Side-chain swaps in a nanobody against an SCP2 domain

The target is an SCP2 sterol-binding domain-containing protein from Bacillota.

Target sequence: MATAEELREALEDFVFRYREEPRLKVMNRDWDRVLHVAPTDLPEGHFTLRVKDGDVFLEDGAPENPDMVLRATSDLLTDLFFGDISPTEPYMKGDLRIEASEEDTMRLDVITLMIWGE

Starting nanobody, numbered sequentially rather than by an antibody scheme: QVQLVESGGGLVQAGGSLTLSCVASGRSFSLHNMGWFRQAPGKEREFVAAIRPYPSKTNYADSVKGRFTISRDDAKNTVYLQMNSLKPEETAVYYCAARRGGRALSSAERYDYWGQGTQVTVSS

Backbone model:
């Protein structure tokens, strides 16, 4: 089980890498969204990723009205946001649940590819 | 693709100091976790130190804590290993390694790119 501090570090690393990819700011300029990072096993480890004007911001705590929710164990979320594992297999097995529209889920997949793809 | 070239190895007396450098070529050095590993003859490759770019964090094998320091200079695409108070058992080929993502990792199989190695010999 990851700690809240470890998950926060993974999210900070993700935000850093997002900002180092200028194509993401352009792609997401009019895609304002609120993402709830929701560990199933870590009550103090809930976080918000806010996409606004193409930028992304990390906030403590669960958002009031999320557009998207990622539910998984704290270990899985930490590994995903550090880019140590692909989300595909956990998603297919049901270990990662994505509560979002089909369009938003596909957008998340593209974002993941742009950050971790080579 | 990242290519890594180590330098700074050589012969040093026990108790001495040596600085290793690893220059990276390719894209996005600032996004890579960097590590140092070593392999003595007849032994398996072992973890020495790693450094993550953001949030910045270092990790060391217990055997080198307090004596070795890993650092990076992103402007020069270079990672360093300062080795102080060297012991003869630290004679080995030292390898620089890189991985684009993840934590500062101690497992060699998780690193994607490796240098050719530089020999460090610590005489008694």
């Amino acid at each position: 089980m990851a700690t809240a501090e470890e998950l926060r570090e993974a999210l900070e690393d993700f935000v850093f890498r997002y900002r180092e990819e200028p194509r993401l700011k352009v792609m997401n300029r009019d895609w304002d969204r609120v993402l709830h990072v929701a560990p199933t096993d870590l009550p103090e480890g809930h976080f918000t990723l806010r996409v606004k004007d193409g930028d992304v911001f990390l906030e403590d705590g669960a958002p009031e009205n999320p557009d998207m929710v990622l539910r998984a164990t704290s270990d899985l979320l930490t590994d995903l946001f550090f880019g140590d594992i692909s989300p595909t297999e956990p998603y297919m097995k049901g270990d990662l649940r994505i509560e979002a529209s089909e369009e938003d889920t596909m957008r998340l997949d593209v974002i993941t590819l742009m950050i971790w793809g080579e | 693709q990242v290519q890594l070239v180590e330098s700074g190895g050589g012969l040093v007396q026990a108790g001495g100091s040596l600085t290793l450098s690893c220059v990276a070529s390719g894209r996005s050095f600032s996004l890579h976790n960097m590590g140092w590993f070593r392999q003595a003859p007849g032994k398996e490759r072992e973890f020495v130190a790693a450094i993550r770019p953001y949030p910045s964090k270092t990790n060391y094998a217990d055997s080198v804590k307090g004596r070795f320091t890993i650092s990076r200079d992103d402007a020069k695409n270079t990672v360093y290993l300062q080795m102080n108070s060297l012991k003869p058992e630290e004679t080995a080929v030292y390898y620089c390694a890189a991985r684009r993502g993840g934590r500062a990792l101690s497992s060699a199989e998780r690193y994607d790119y490796w240098g050719q190695g530089t020999q460090v010999t610590v005489s008694s």

All structures and binding outcomes here come from computed models of the complex, not from measurements.

What comes of swapping the binder's alanine 104, a CDR3 residue with no consistent target contact, to serine? The swap is predicted to boost binding greatly, and this mutant becomes the incumbent, the design on which further swaps are made. Ser104 only grazes target Asp84, and binder Arg52 loses its salt bridge to target Glu9, so the contacts do not explain the gain.

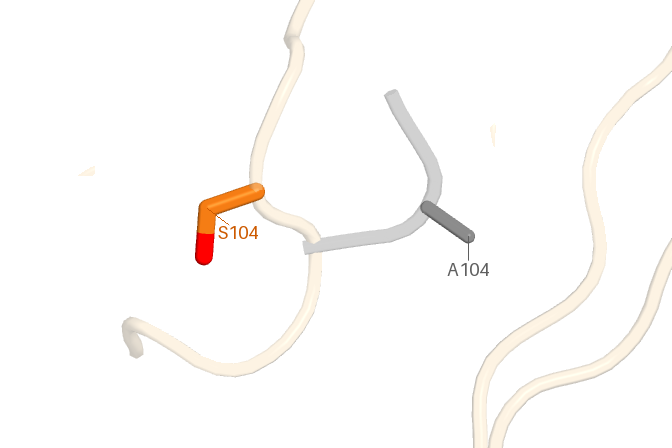
Alanine 104 to serine, with the old binder overlaid on the new pose, the old side chain gray and the new orange; target residues, blue in close-ups, are too distant to appear here. Each close-up shows one of several predicted models, with close polar atoms joined by dashes; the text counts only contacts that most of the models share.

Binder Arg103 in CDR3 forms salt bridges with target Glu6, Asp75 and Asp79, rests against Thr78 and Phe82, and has hydrogen bonds involving backbone with Asp75 and Asp84. How does arginine 103 to valine fare? It scores far below the incumbent and is dropped. The mutant cannot be placed reliably on the target, probably because a short, neutral side chain can neither reach nor complement that acidic cluster.

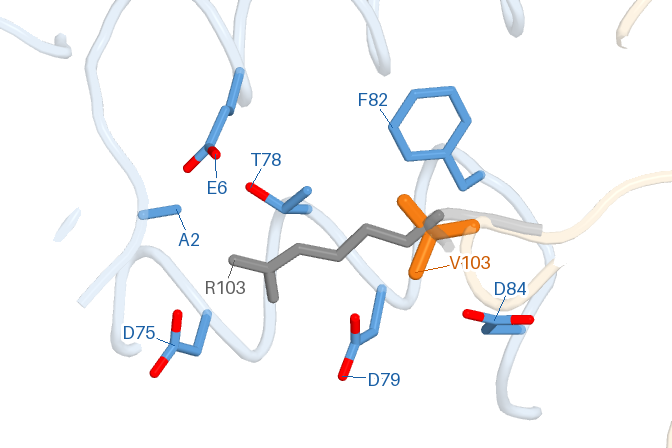
Arginine 103 to valine, with target Glu6, Asp75, Thr78, Asp79 and Phe82.

What if the binder takes serine 30 to asparagine, arginine 100 to valine and arginine 103 to phenylalanine together? Ser30 in CDR1 brushes target Phe16 and Glu20, and Arg103 holds the acidic cluster. Arg100 hydrogen-bonds to the backbone of target Ile115 and, through its own backbone, to target Arg17, whose like charge lies close. The combination is expected to hurt badly, and the incumbent stays. No dependable complex emerges. Losing the charge at 103 may be enough, though the three effects cannot be separated.

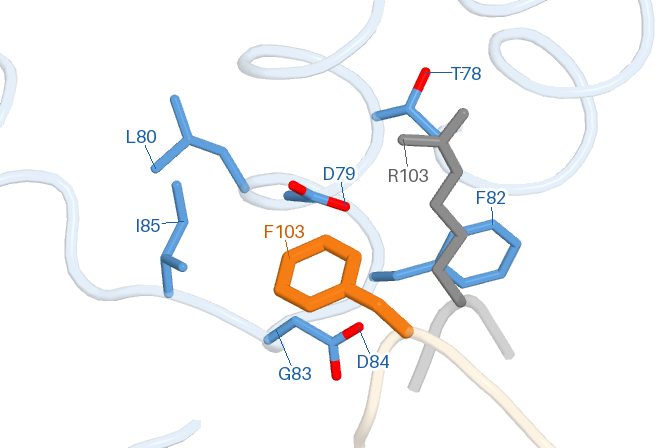
Arginine 103 to phenylalanine, overlaid on the incumbent's pose near target Thr78, Asp79, Phe82 and Asp84.

In the binder's CDR3, Arg99 forms a salt bridge with target Asp84, Gly102 bonds backbone to backbone with target Phe82, and Ser104 grazes Asp84. What follows from arginine 99 to aspartate, glycine 102 to asparagine and serine 104 to glycine? These swaps are predicted to diminish binding sharply and are discarded. The binding geometry becomes uncertain. Asp99 could repel target Asp84, and moving a glycine could change the loop's shape.

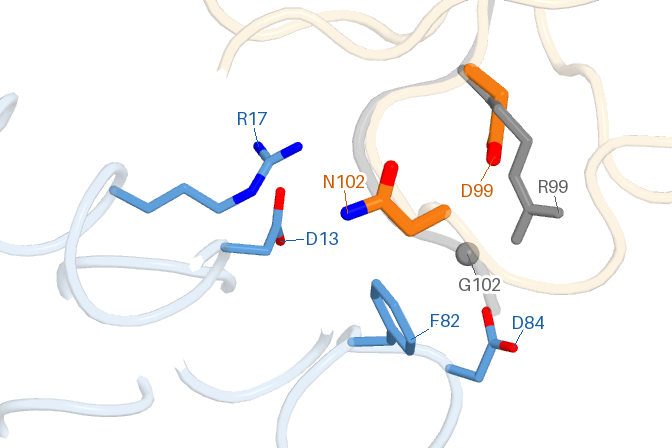
Glycine 102 to asparagine and arginine 99 to aspartate, overlaid on the incumbent's pose with target Asp13, Arg17, Phe82 and Asp84.

Binder Ser30 makes only glancing contact with target Phe16 and Glu20. What does serine 30 to arginine do? It scores above the incumbent and takes its place. Arg30 lies against both residues and forms a salt bridge with Glu20, suggesting that its length and positive charge reach an acidic patch that serine leaves largely unused.

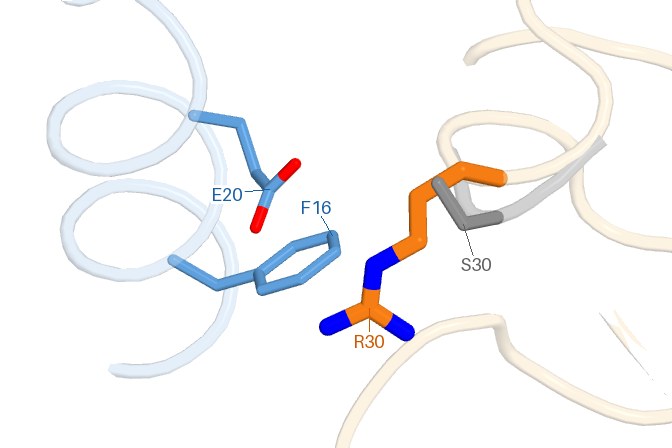
Serine 30 to arginine, with target Phe16 and Glu20.

How does the binder respond to arginine 52 to leucine, at a CDR2 position that leans on target Phe82? This swap is expected to hurt a great deal, so Arg52 stays. Leu52 finds no lasting contact, and binder Arg30 comes away from target Phe16, although binder Arg103 adds packing against target Asp75. Leucine may seem a natural partner for an aromatic ring, but it probably lacks the reach needed here.

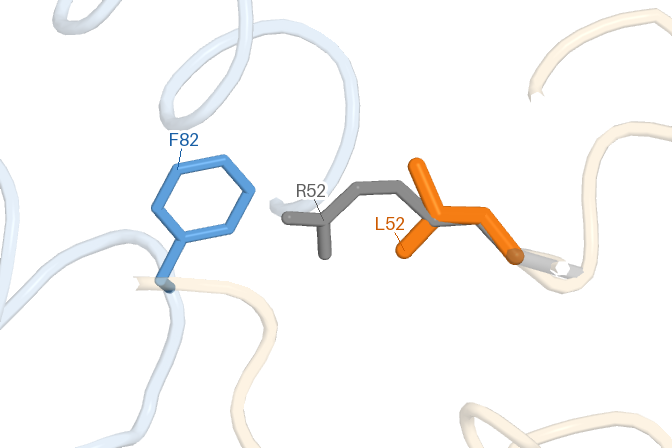
Arginine 52 to leucine, with target Phe82.

Binder Asn33 in CDR1 lightly touches target Arg17, while binder Gly102 bonds to the backbone of target Phe82 and binder Ser104 skims target Asp84. Where do asparagine 33 to serine, glycine 102 to tyrosine and serine 104 to asparagine leave the design? It scores far below the incumbent, which is retained. With no trustworthy placement, the cause is open, though a bulky ring at 102 might obstruct the close approach of the two backbones.

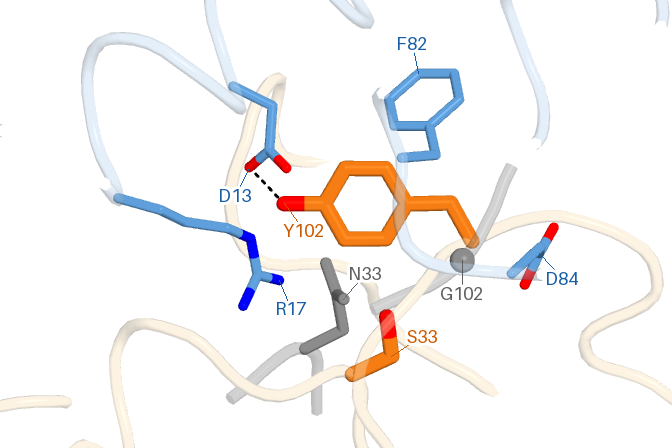
Glycine 102 to tyrosine and asparagine 33 to serine, with target Asp13, Arg17, Phe82 and Asp84.

What about arginine 30 to serine, arginine 100 to lysine and glycine 102 to arginine in the binder? Arg30 engages target Phe16 and Glu20, Arg100 contacts target Arg17, Ile115 and Trp116, and Gly102 pairs with the backbone of target Phe82. The set is predicted to diminish binding severely and is not kept. The model settles on no convincing arrangement. Net charge is unchanged, which suggests that the placement and shape of side chains matter beyond overall attraction to an acidic target.

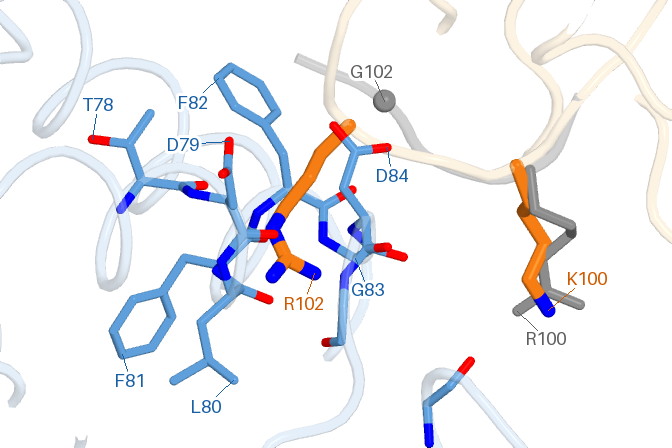
Glycine 102 to arginine and arginine 100 to lysine, overlaid on the incumbent's pose near target Asp79, Phe82, Asp84 and Ile115.

Binder Leu31 sits against target Phe16 and Glu20, with a backbone hydrogen bond to Arg17, and binder Pro53 and Tyr54 in CDR2 also meet Phe16. What is the effect of leucine 31 to lysine, proline 53 to threonine and tyrosine 54 to histidine? Together they are expected to help, and all three enter the incumbent. Lys31 keeps the Arg17 bond and adds a salt bridge to target Glu21 and a hydrogen bond to the backbone of target Met114. His54 stays on Phe16, Thr53 only brushes target Asp13, Phe16 and Arg17, and binder Arg30 gives up Phe16 and Glu20. The lysine's polar contacts may outweigh these losses, but this mutant alone cannot assign credit.

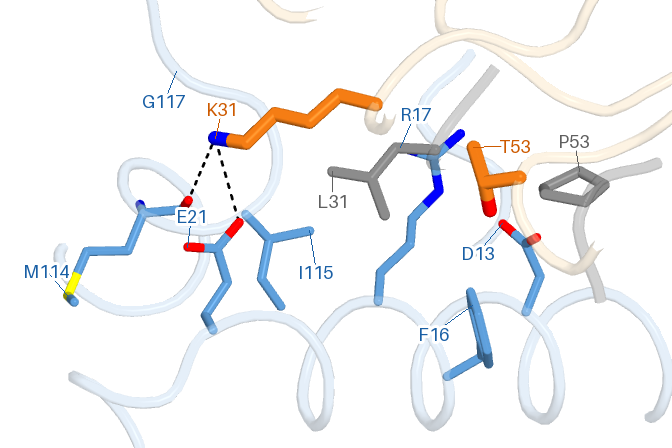
Leucine 31 to lysine and proline 53 to threonine, with target Asp13, Phe16, Arg17, Glu21 and Met114.

What happens with lysine 31 to leucine alone, given that binder lysine's links to target Arg17, Glu21 and Met114? The reversal scores below the incumbent, so Lys31 remains. Leu31 keeps the Arg17 bond and returns to target Phe16 and Glu20, while binder Arg30 regains Glu20 and binder Arg100 settles against target Trp116. These contacts apparently do not repay the lost bonds to Glu21 and Met114, evidence that lysine contributes in its own right.

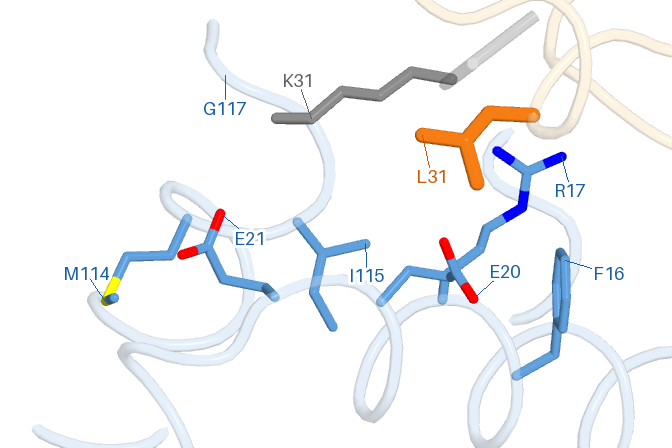
Lysine 31 to leucine, with target Phe16, Arg17, Glu20, Glu21 and Met114.

Binder His54 lies against target Phe16. How does histidine 54 to phenylalanine compare? It is predicted to diminish binding greatly, and histidine is kept. Phe54 still meets Phe16, binder Arg30 gains a salt bridge to target Glu20, and binder Arg100 gains packing with target Trp116. The contacts do not account for the drop, although histidine and the earlier tyrosine both have a polar group that phenylalanine lacks.

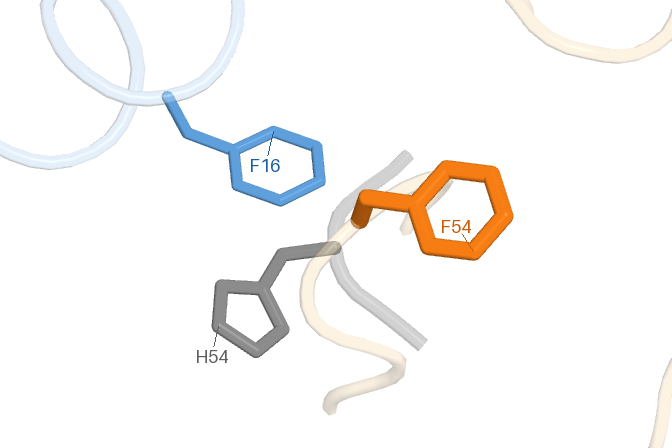
Histidine 54 to phenylalanine, with target Phe16.

What results from arginine 52 to leucine, arginine 99 to tryptophan and arginine 103 to aspartate? These binder arginines respectively contact target Phe82, Asp84 and the patch around Asp75 and Asp79. Scoring far below the incumbent, the mutant is set aside. It has no well-defined docking position. Asp103 would plausibly be repelled by the target's acids, and Leu52 is already unfavorable by itself in an earlier design.

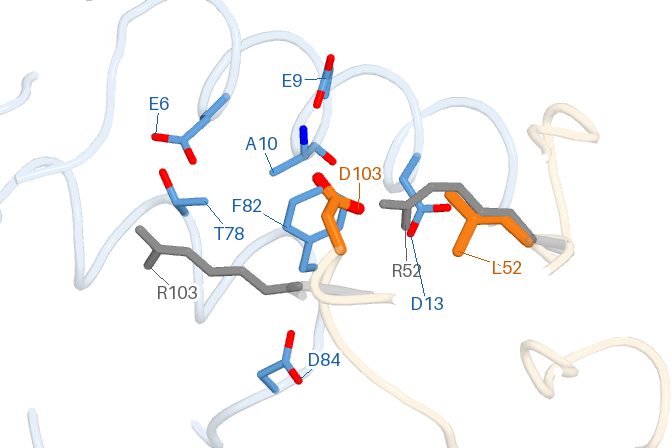
Arginine 103 to aspartate and arginine 52 to leucine, overlaid on the incumbent's pose near target Glu6, Glu9, Thr78, Phe82 and Asp84.

Binder Arg103 pairs with target Asp75 and Asp79, lies along Thr78 and Phe82, and bonds through its backbone to Asp84. What does arginine 103 to tyrosine bring? The swap is expected to hurt severely, leaving the incumbent in place. No reliable complex is found. Tyrosine offers size and a hydrogen-bonding group, so this result, alongside valine's, points to a need for arginine's charge and flexible reach.

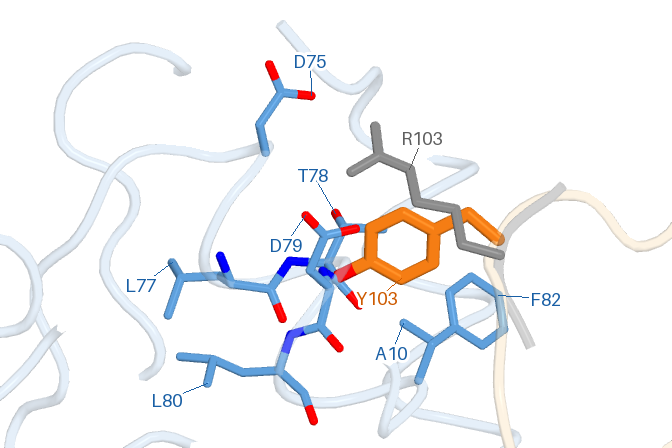
Arginine 103 to tyrosine, overlaid on the incumbent's pose with target Asp75, Thr78, Asp79 and Phe82.

How do arginine 52 to tryptophan, arginine 100 to leucine and glycine 101 to alanine affect the binder? Arg52 rests on target Phe82, Arg100 hydrogen-bonds with target Arg17 and the Trp116 backbone, and Gly101 skims target Phe82, Gly83 and Asp84. This mutant scores far below the incumbent and is dropped. Trp52 hardly reaches Phe82, Leu100 keeps only its backbone bond to Arg17, and Ala101 presses on Gly83 and Asp84. Binder Lys57 gains a salt bridge to target Glu9, but binder Lys31 and Gly102 lose their bonds to target Met114 and Asp84. The lost hydrogen bonds may matter more than the added contacts.

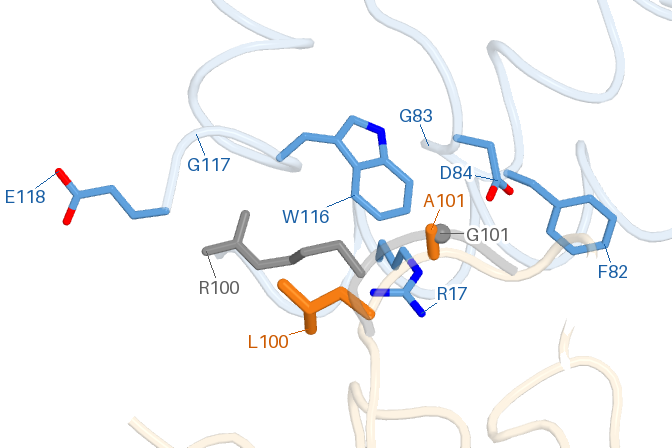
Arginine 100 to leucine and glycine 101 to alanine, with target Arg17, Phe82, Gly83, Asp84 and Trp116.

Binder Gly101 has only faint contact with target Phe82, Gly83 and Asp84. What if the sole swap is glycine 101 to tyrosine? It is predicted to diminish binding steeply, and glycine stays. Tyr101 lies against target Gly83 and Trp116 and bonds to the latter's backbone, while binder Arg30, Thr53 and Lys57 also gain contacts. However, binder Lys31 and Arg103 lose their bonds to the backbones of target Met114 and Asp75. The added bulk may shift the binder out of its preferred seat.

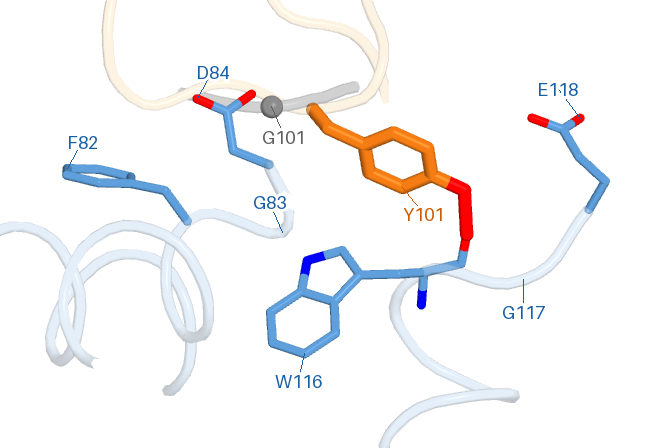
Glycine 101 to tyrosine, with target Phe82, Gly83, Asp84 and Trp116.

Binder Arg30 now pairs with target Glu21, binder Arg100 bonds to target Arg17 and Trp116, and the backbone of binder Gly102 bonds to target Phe82 and Asp84. What comes of arginine 30 to serine, arginine 100 to lysine and glycine 102 to asparagine? The trio is expected to hurt greatly and is not adopted. Its position on the target is unresolved. A lost salt bridge, a shorter side chain at 100 and a distorted loop could each contribute.

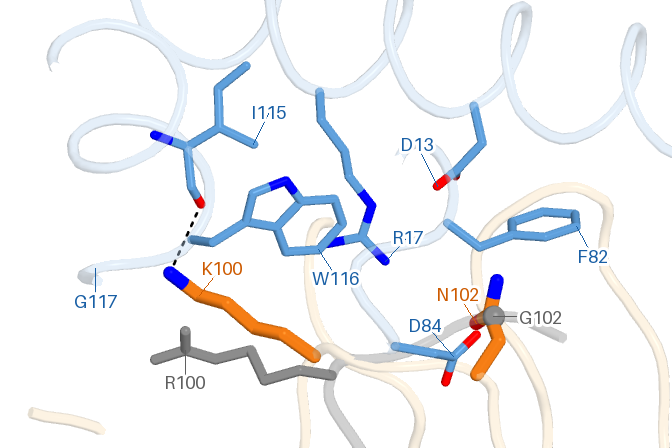
Glycine 102 to asparagine and arginine 100 to lysine, with target Arg17, Phe82, Asp84 and Trp116.

And how does glycine 102 to asparagine fare by itself, where the binder's backbone bonds to target Phe82 and Asp84? It scores far below the incumbent, which stands. Again no credible docking emerges, so this swap suffices for a large predicted loss. Glycine probably permits a backbone shape or a close approach that larger residues cannot, consistent with the mutants carrying tyrosine or arginine here.

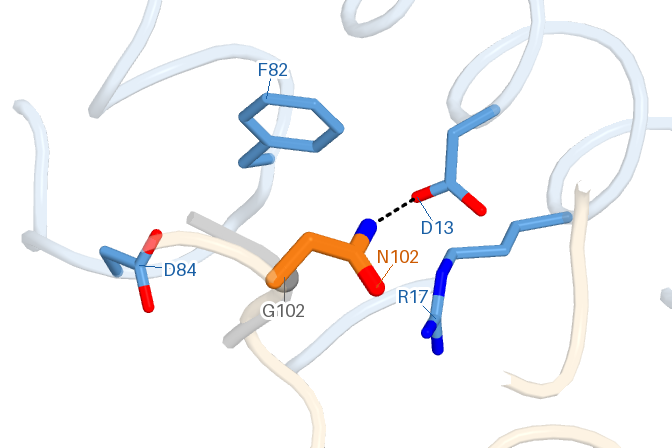
Glycine 102 to asparagine, with target Asp13, Arg17, Phe82 and Asp84.

The best design overall carries serine 30 to arginine, leucine 31 to lysine, proline 53 to threonine, tyrosine 54 to histidine and alanine 104 to serine. It scores far above the starting nanobody, and its interface is predicted with confidence.

Its sequence is: QVQLVESGGGLVQAGGSLTLSCVASGRSFRKHNMGWFRQAPGKEREFVAAIRTHPSKTNYADSVKGRFTISRDDAKNTVYLQMNSLKPEETAVYYCAARRGGRSLSSAERYDYWGQGTQVTVSS

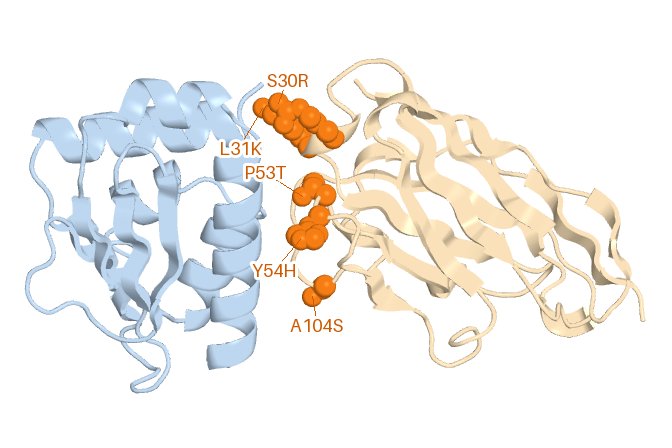
The whole final complex, with the target pale blue, the binder pale orange and the side chains that differ from the start as orange spheres.

Against this target, the predictions favor long, positive side chains placed at particular acids, around a close-fitting CDR3. Binder Arg103 is the clearest anchor, joining salt bridges to target Asp75 and Asp79 with packing against Thr78 and Phe82. Glycine is favored at binder positions 101 and 102, where the loop runs along target Phe82 to Asp84, and serine is preferred to alanine at 104 for reasons the contacts leave unclear. Binder Arg99 and Arg110 pair with target Asp84, and binder Arg100 bonds to target Arg17 and Trp116, though none of these arginines is tested alone.

Outside CDR3, the predictions favor binder Arg30 and Lys31 near target Glu21, binder Arg52 against target Phe82, and histidine over phenylalanine at binder position 54, beside target Phe16. Binder Thr53 has no separately established benefit. The models disfavor removing the charge at 103, adding bulk at the two glycines, and putting leucine at 31 or 52. They also caution against judging a swap by the contacts it adds, since a mutant can gain new ones and still be predicted to bind much less well.